Student: How does a nanobody grip a site that mixes greasy side chains, acidic groups and the exposed edge of a strand?

Tutor: It has to cover the nonpolar surface while finding partners for any polar groups it buries. These structures and outcomes all come from modelling, and none has been checked by experiment.

Student: The target is a putative Se/S carrier protein-like domain-containing protein from Eubacterium: MRDSDYGIIAFENTHSAMTAERVLTGLLDFILMPTPREIAAGCGIAMRLSLEAVPEALAQLDTAGFDSSLRQAYRIITDDGAPRAEALPG

The starting nanobody is: DVQLVESGGGLVHPGGSLRLSCAASGRTSSIFAMGWFRQAPGKDREFVAAINLILGSTYYADSVQGRFTISRDNDKNSVYLQMNSLKPEDTAVYYCAAALVMYSKYRPEDVDYWGRGTQVTVSS

The predicted pose of the binder on its target:
């Protein structure tokens, strides 16, 4: 794991992205942004977090009843060349 | 670059209303969120309201919730702040703000572009 790596949660649709924003606001620090080009799926809106915060974010979404089929977490690996995405379990 | 031009400020009595406008021009296609901050004399610039231009969601500081409404006109790259039930403590210079991403905390240092500001004065 590199210090410059970060987490991304991608969403299937804009409604699911809005729901995740509402659940996590006030609980975790995040950035809403256009989905990185390294990620080919989702609705074009992504949530960026520190890599370390991703497990807690997913746990909070699960606790709120968020449908896990509507989101996918990634590690963005920023070494050496162009950024690349690695899917994370959860 | 992006340029932001505010209008609609002025003097109003307590309980009155004003509508602020902010027009964005230049390289506006990359703007993810727009909003308003304000700064009273001797105070730090503080968040007022924001709108996510992609999701359409709106956000308000506690001090203005229920009294102010932010809205947008995507065709004209403009956002508006309808300010109702104005109080003397709302007196400030109001700044339009634009950002390329939207942080979950609404800090001035995370804003990418600022307007020049428009004065709002609420006084008897």
């Amino acid at each position: 794991m590199r210090d410059s790596d970060y987490g991304i949660i991608a969403f299937e649709n804009t409604h699911s992205a809005m729901t995740a924003e509402r659940v996590l606001t006030g609980l975790l620090d995040f950035i809403l942004m256009p989905t990185p080009r390294e990620i080919a799926a989702g609705c074009g809106i992504a949530m960026r977090l520190s890599l370390e915060a991703v497990p807690e974010a997913l746990a909070q979404l699960d606790t709120a009843g968020f449908d896990s089929s509507l989101r996918q977490a990634y590690r963005i690996i920023t070494d050496d060349g162009a950024p690349r995405a690695e899917a994370l379990p959860g | 670059d992006v340029q932001l031009v505010e209008s609609g400020g002025g003097l109003v009595h307590p309980g009155g209303s004003l509508r602020l406008s902010c027009a964005a021009s230049g390289r506006t296609s990359s703007i993810f969120a727009m909003g308003w901050f304000r700064q009273a004399p001797g105070k730090d610039r503080e968040f007022v309201a924001a709108i996510n231009l992609i999701l359409g969601s709106t956000y308000y500081a506690d001090s203005v919730q229920g009294r102010f409404t932010i809205s947008r006109d995507n065709d004209k790259n403009s956002v508006y702040l309808q300010m109702n039930s104005l109080k003397p403590e709302d007196t400030a210079v109001y700044y339009c703000a634009a950002a390329l991403v939207m942080y979950s905390k609404y800090r001035p240092e995370d804003v990418d572009y600022w307007g020049r500001g428009t004065q709002v004065t609420v006084s008897s």

Numbering each chain sequentially, with no antibody scheme, what touches what?

Tutor: The binder's Phe32, in CDR1, rests on target Leu32, Met33, Pro34 and Ile45. In CDR2, Ile54 and Leu55 touch target Ile45, Leu55 also meets helical Thr14 and Met18, and Tyr59 hydrogen-bonds to Glu21. CDR3 follows a target strand: binder Met102 and Ser104 pair with the backbone of Leu32 and Phe30, Val101 and Tyr103 lie against Ile31, and Lys105 forms a salt bridge with Asp29.

Student: What does Leu55Phe do in the binder?

Tutor: This mutant is predicted to bind more weakly. Leucine sits against target Thr14, Met18 and Ile45, but with phenylalanine no reliable binding position emerges, so the contacts offer no explanation. The start remains the working design.

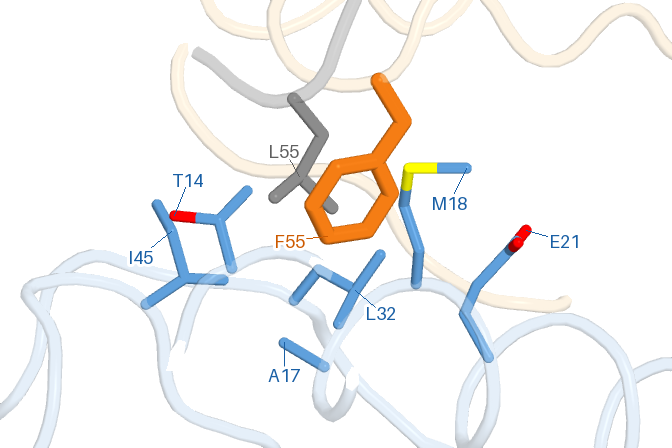
Leu55Phe near target Thr14, Met18 and Ile45, with the old side chain gray, the new one orange and target residues blue. Dashes in these pictures mark polar contacts in a single prediction; a bond that most other predictions lack is treated as absent in the text.

Student: And Leu55Phe/Tyr106Trp/Pro108Ala?

Tutor: Predicted binding is much tighter, and this becomes the working design. Phe55 keeps leucine's partners and adds target Ala17 and Leu32. Binder Asn52 and Ser57 gain hydrogen bonds to Glu21, and Tyr59 reaches Thr25, although Ile54 leaves Ile45. Positions 106 and 108 in CDR3 make no lasting target contact before or after. Since Leu55Phe alone falls short, one or both probably help indirectly, perhaps by shaping the loop.

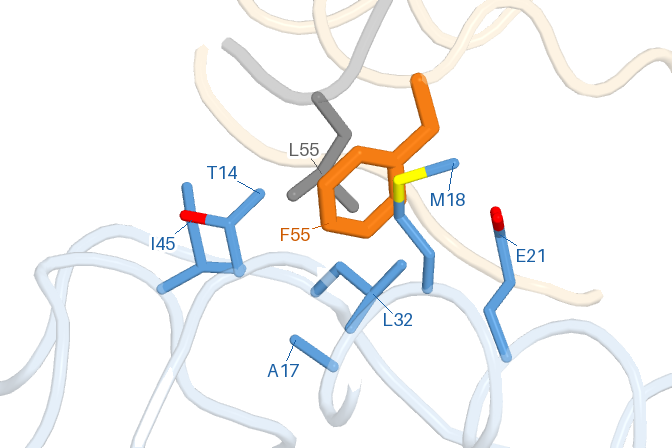
Leu55Phe with target Thr14, Ala17, Met18, Leu32 and Ile45.

Student: What about Val101Gly?

Tutor: It is predicted to bind much more weakly. Valine covers target Ile31 and Met33, whereas glycine only grazes Ile31 and Leu32. Binder Phe55 loses Thr14, though Ser104 gains a hydrogen bond to the Leu28 backbone. In this setting, lost packing or a looser loop may be the cost.

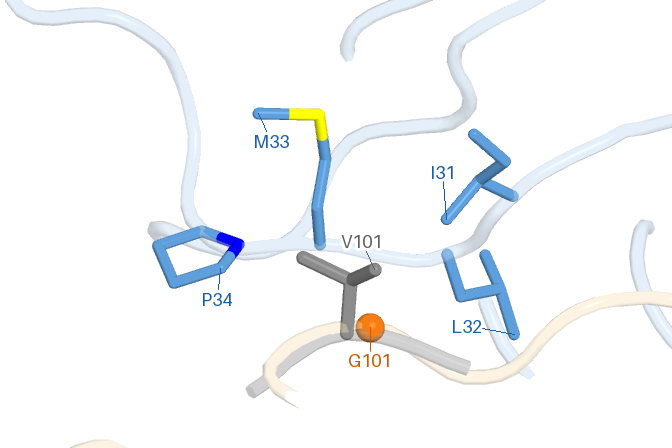
Val101Gly beside target Ile31, Leu32 and Met33.

Student: How does Phe32Tyr/Asn52Leu/Ser104Gly fare?

Tutor: Far weaker binding is predicted, with no dependable placement. The swaps add a hydroxyl at a nonpolar patch, remove Asn52's ability to hydrogen-bond to target Glu21, and delete the serine hydroxyl beside Phe30. Any of them could contribute.

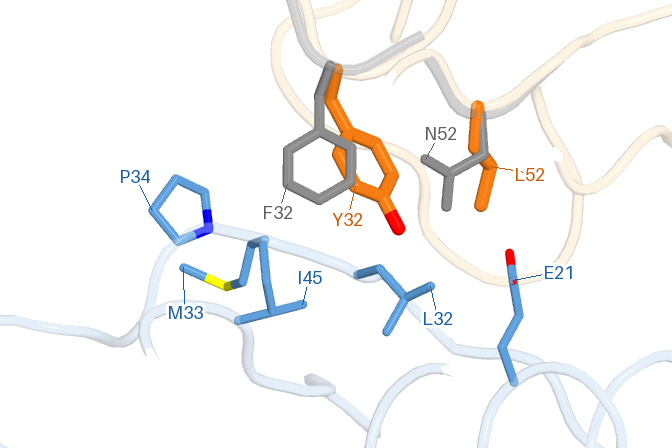
Phe32Tyr and Asn52Leu, laid onto the earlier pose, near target Glu21, Leu32 and Pro34.

Student: Met102Ile?

Tutor: The mutant is predicted to bind far more weakly. Isoleucine keeps the backbone hydrogen bond to target Leu32 and adds packing there, but binder Phe32 loses its contact with that leucine. A rigid, branched side chain may disturb the neighbouring fit.

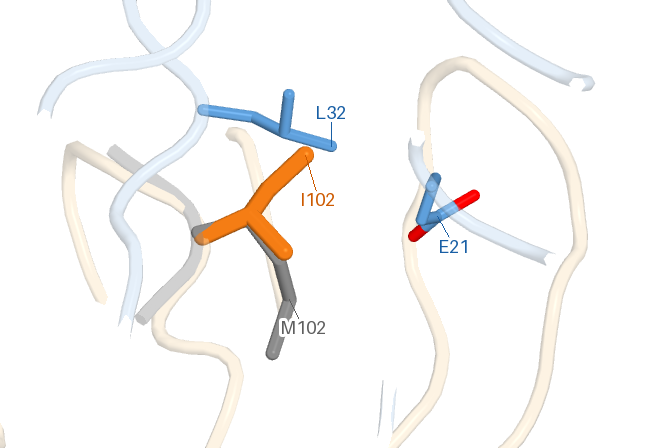
Met102Ile near target Glu21 and Leu32.

Student: What happens with Phe32Leu/Tyr103Met/Ser104Arg?

Tutor: Predicted binding weakens sharply, and the arrangement is uncertain. The rings covering target Pro34 and Ile31 both go, while a long cation replaces the serine bonded to Phe30. Their effects cannot be separated.

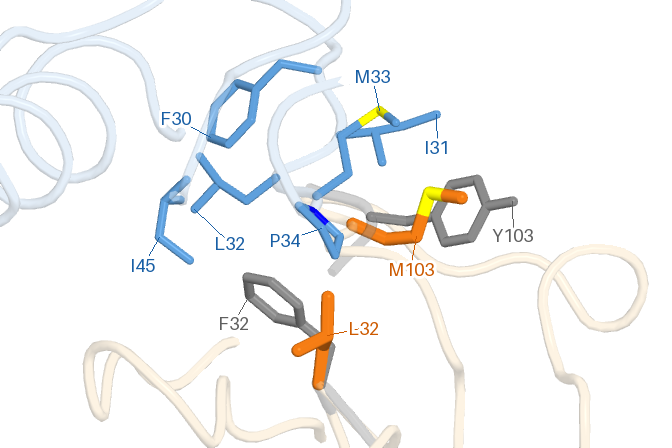
Phe32Leu and Tyr103Met, overlaid on the earlier pose, by target Ile31, Met33 and Pro34.

Student: And Tyr103Asn/Ser104Tyr?

Tutor: This pair is predicted to bind much more weakly, with no settled position. Asparagine offers target Ile31 less nonpolar surface, and tyrosine may be too bulky where serine nestles against Phe30.

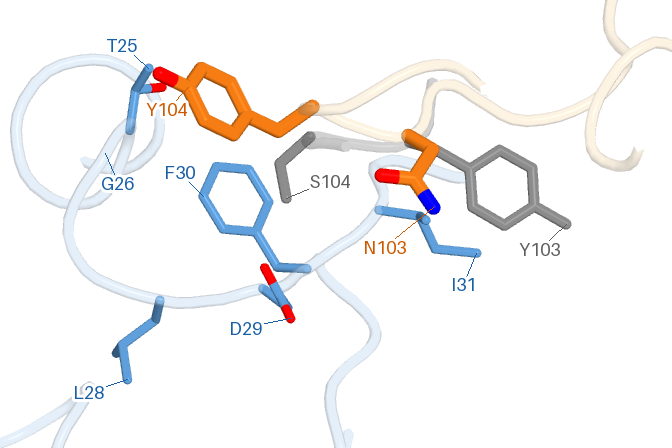
Ser104Tyr and Tyr103Asn near target Asp29, Phe30 and Ile31.

Student: What of Phe55Tyr/Tyr59Asn/Lys105Tyr?

Tutor: The prediction is much weaker binding, without a trustworthy complex. Binder Lys105 only brushes target Asp29 by now, so the added hydroxyl at 55 or the loss of Tyr59's reach to Glu21 and Thr25 may matter more, though neither is isolated.

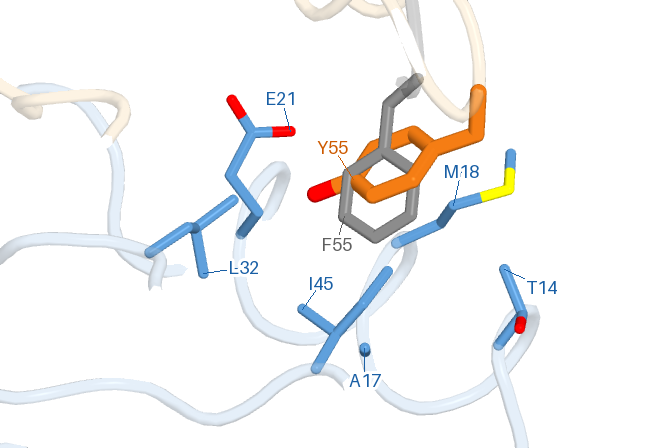
Phe55Tyr among target Thr14, Met18, Glu21 and Ile45.

Student: And Phe55Tyr/Tyr59Val/Tyr103Ser?

Tutor: It is predicted to bind more weakly. Tyr55 hydrogen-bonds to target Glu21 but gives up Ala17 and Leu32. Val59 makes no steady contact, and Ser103 merely skims Phe30 and Ile31. Binder Asn52 loses Glu21, and Ile54 touches Ile45 in place of binder Phe32. The new bond seems not to repay the combined losses.

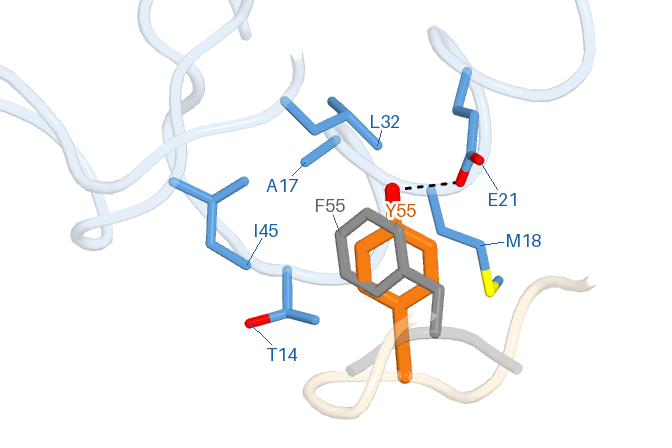
Phe55Tyr with target Thr14, Met18, Glu21 and Ile45.

Student: What about Tyr103Ile by itself?

Tutor: Binding is predicted to be far weaker, and no clear docking results. Isoleucine is greasy too, so tyrosine's fit against target Ile31 probably depends on more than hydrophobicity, perhaps on its broad, flat ring.

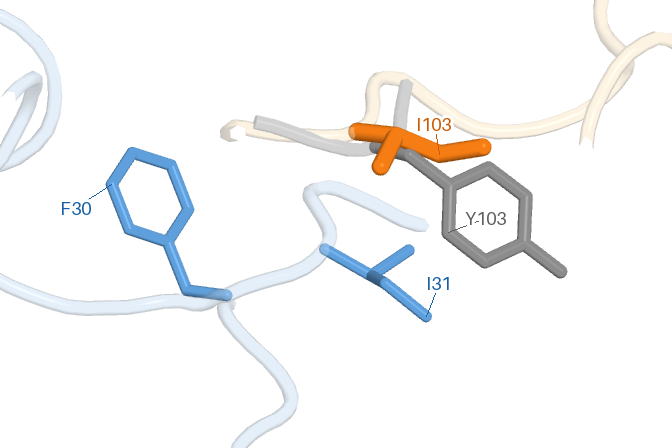
Tyr103Ile beside target Phe30 and Ile31.

Student: Does Ser57Arg change things?

Tutor: It is predicted to bind much more weakly, with the placement unresolved. Arginine could in principle pair with target Glu21, but serine already hydrogen-bonds there. The longer side chain may lack room, and target Arg22 nearby could repel it.

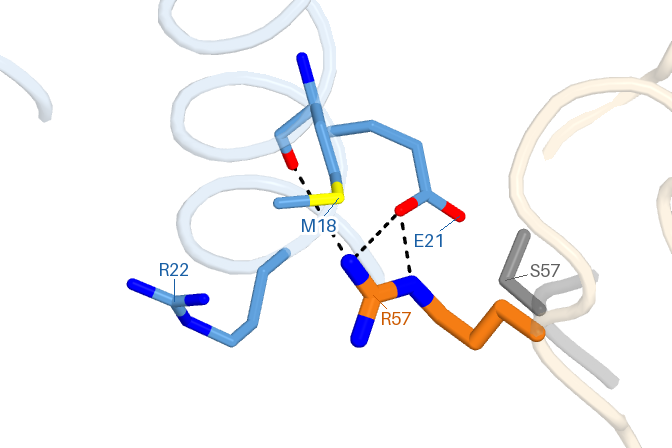
Ser57Arg near target Met18, Glu21 and Arg22.

Student: Phe55Glu?

Tutor: Much weaker binding is expected, and no convincing complex forms. A carboxylate replaces the ring lying among target Met18, Leu32 and Ile45. Burying that charge next to acidic Glu21 is probably costly.

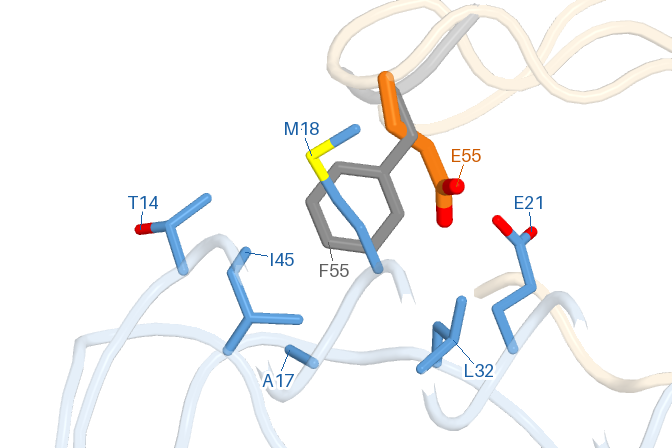
Phe55Glu, laid onto the earlier pose, amid target Met18, Glu21, Leu32 and Ile45.

Student: How about Leu100Ile/Ser104Gln?

Tutor: Predicted binding drops steeply, leaving the position in doubt. Glutamine may be too long to copy serine's hydrogen bond to the target Phe30 backbone. Binder Leu100 has no regular target contact, but its swap could still affect the loop.

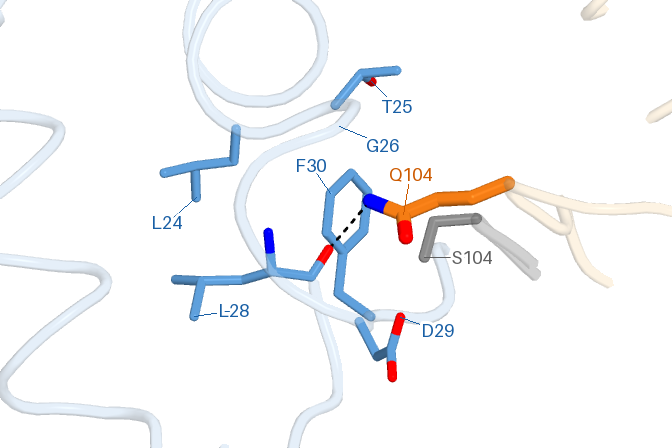
Ser104Gln near target Leu28, Asp29 and Phe30.

Student: And Phe55Trp?

Tutor: This mutant is predicted to bind more tightly and becomes the working design. Tryptophan retains target Thr14, Ala17, Met18, Leu32 and Ile45, and both touches and hydrogen-bonds to Glu21, while binder Asn52 loses its bond there. The indole seems to suit this mixed surface, offering a wide nonpolar face and an NH donor.

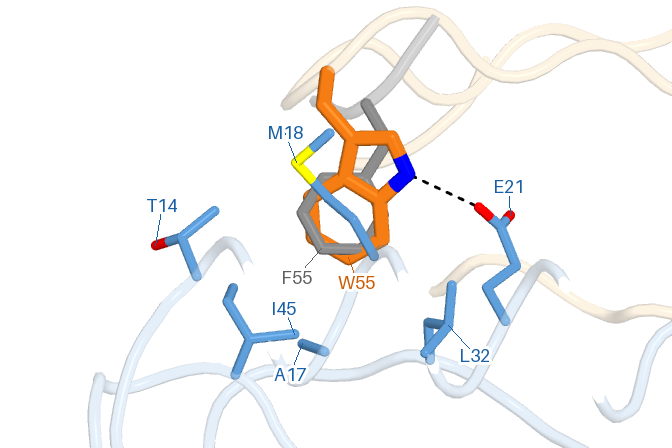
Phe55Trp with target Thr14, Ala17, Met18, Glu21, Leu32 and Ile45.

Student: What does Phe32Tyr/Tyr103Leu do?

Tutor: It is predicted to bind far more weakly, with no reliable arrangement. A hydroxyl enters the nonpolar patch around target Met33 and Pro34, and the ring over Ile31 disappears. Either could be responsible.

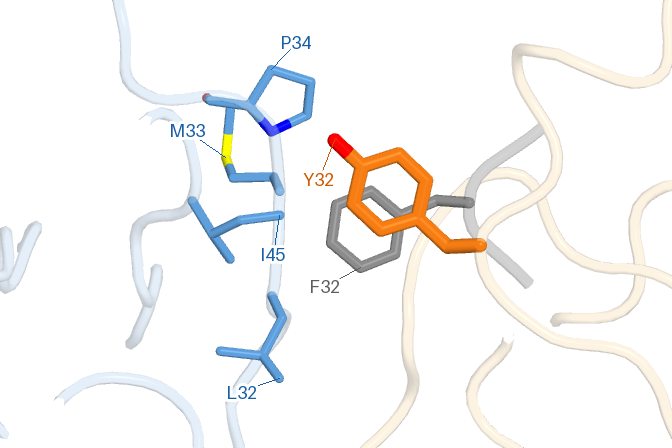
Phe32Tyr by target Leu32, Met33, Pro34 and Ile45.

Student: Ser57Leu?

Tutor: The model predicts much weaker binding. Leucine lies against target Glu21 and Arg22 but cannot supply serine's hydrogen bond, and binder Asn52 regaining its bond to Glu21 does not compensate. Together with the arginine result, this suggests that the spot needs something small and polar.

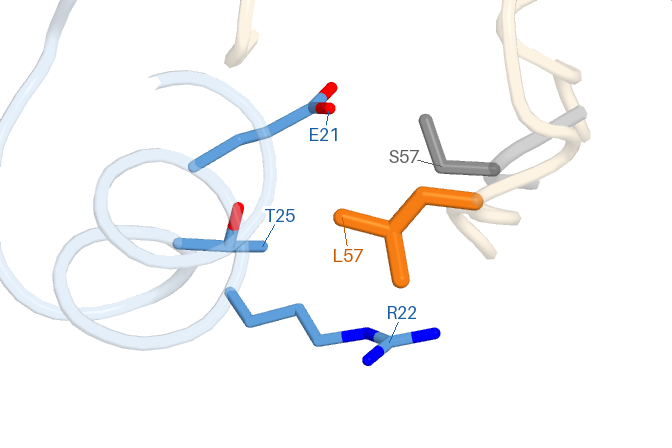
Ser57Leu beside target Glu21, Arg22 and Thr25.

Student: What about Asn52Asp/Tyr103Glu/Lys105Arg?

Tutor: Binding is predicted to weaken greatly, and the placement is unclear. Binder Asn52 and Lys105 hardly touch the target beforehand. Still, Asp52 would bring negative charge near target Glu21, and Glu103 would replace the ring on Ile31 with a charge, both plausible penalties.

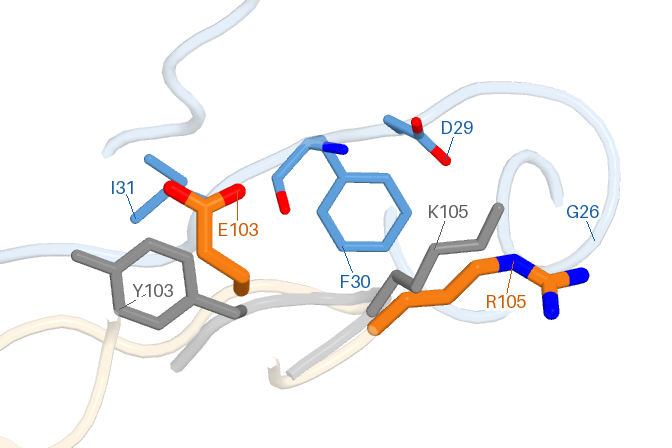
Tyr103Glu and Lys105Arg, overlaid on the earlier pose, near target Asp29, Phe30 and Ile31.

Student: And Tyr103Gln/Ser104Arg?

Tutor: This mutant is predicted to bind much more weakly and finds no definite position. Two flexible polar side chains probably reproduce neither the ring's packing on target Ile31 nor serine's close fit at Phe30.

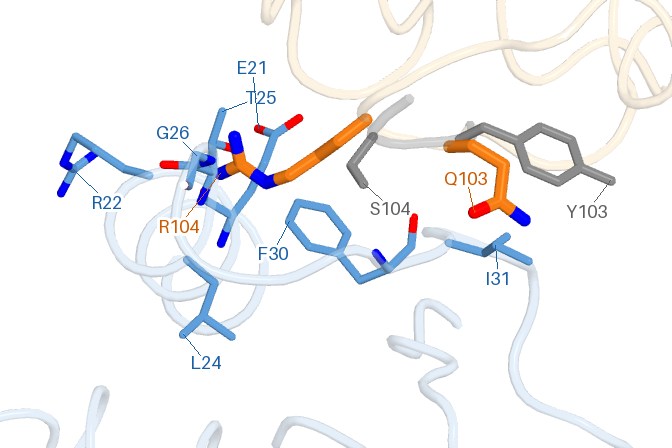
Ser104Arg and Tyr103Gln, laid onto the earlier pose, near target Thr25, Phe30 and Ile31.

Student: How does Ala99Asn/Val101Gly fare?

Tutor: Tighter binding is predicted, so both swaps enter the working design. Glycine again trades valine's packing on target Ile31 and Met33 for a light touch, while binder Met102 gains packing on Leu32. Position 99 has no persistent target contact as either residue. The contacts do not explain the reversal from Val101Gly alone: Asn99, the Trp55 now present, or both may let CDR3 settle differently.

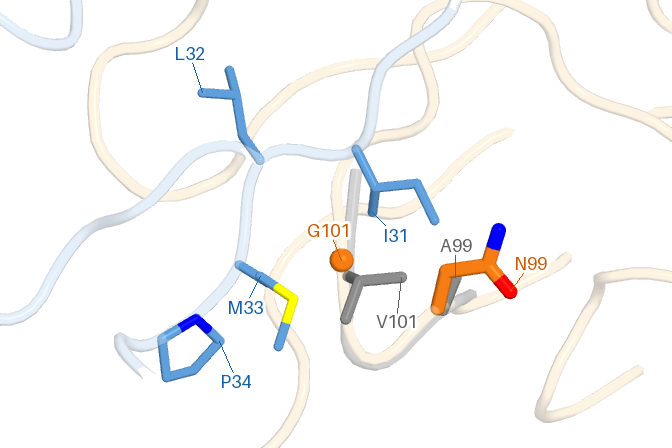
Val101Gly and Ala99Asn near target Ile31, Leu32 and Met33.

Student: Which design is best overall?

Tutor: That one, carrying Leu55Trp/Ala99Asn/Val101Gly/Tyr106Trp/Pro108Ala relative to the start. It is predicted to bind much more tightly than the original, with a confidently modelled interface.

Its sequence is: DVQLVESGGGLVHPGGSLRLSCAASGRTSSIFAMGWFRQAPGKDREFVAAINLIWGSTYYADSVQGRFTISRDNDKNSVYLQMNSLKPEDTAVYYCAANLGMYSKWRAEDVDYWGRGTQVTVSS

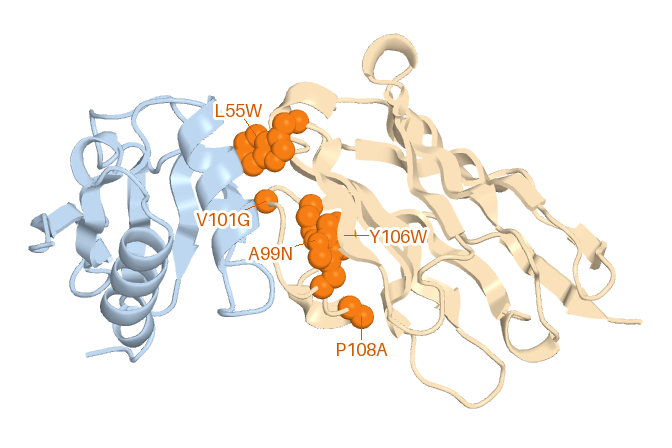
The final complex, with the target pale blue, the binder pale orange and side chains that differ from the start as orange spheres.

Student: So what does this target want from a binder?

Tutor: The predictions favor a large aromatic at binder position 55, best of all tryptophan, covering the target's helix and nonpolar strand residues while bonding to Glu21. Small, polar Ser57 and the longer Tyr59 also serve that glutamate. Along the strand, they favor Met102 and Ser104 pairing with the target backbone and Tyr103 over Ile31, with binder Phe32 on the patch around Pro34. The case for Phe32, Tyr59 and Ser104 is less direct, since they change only alongside other swaps.

They disfavor negative charge at 55, bulk at 57 and probably 104, and isoleucine at 102 or 103. Phenylalanine at 55 and glycine at 101 are favored only in combination with other changes, so judge such swaps together with the surrounding loop residues, including those that do not contact the target.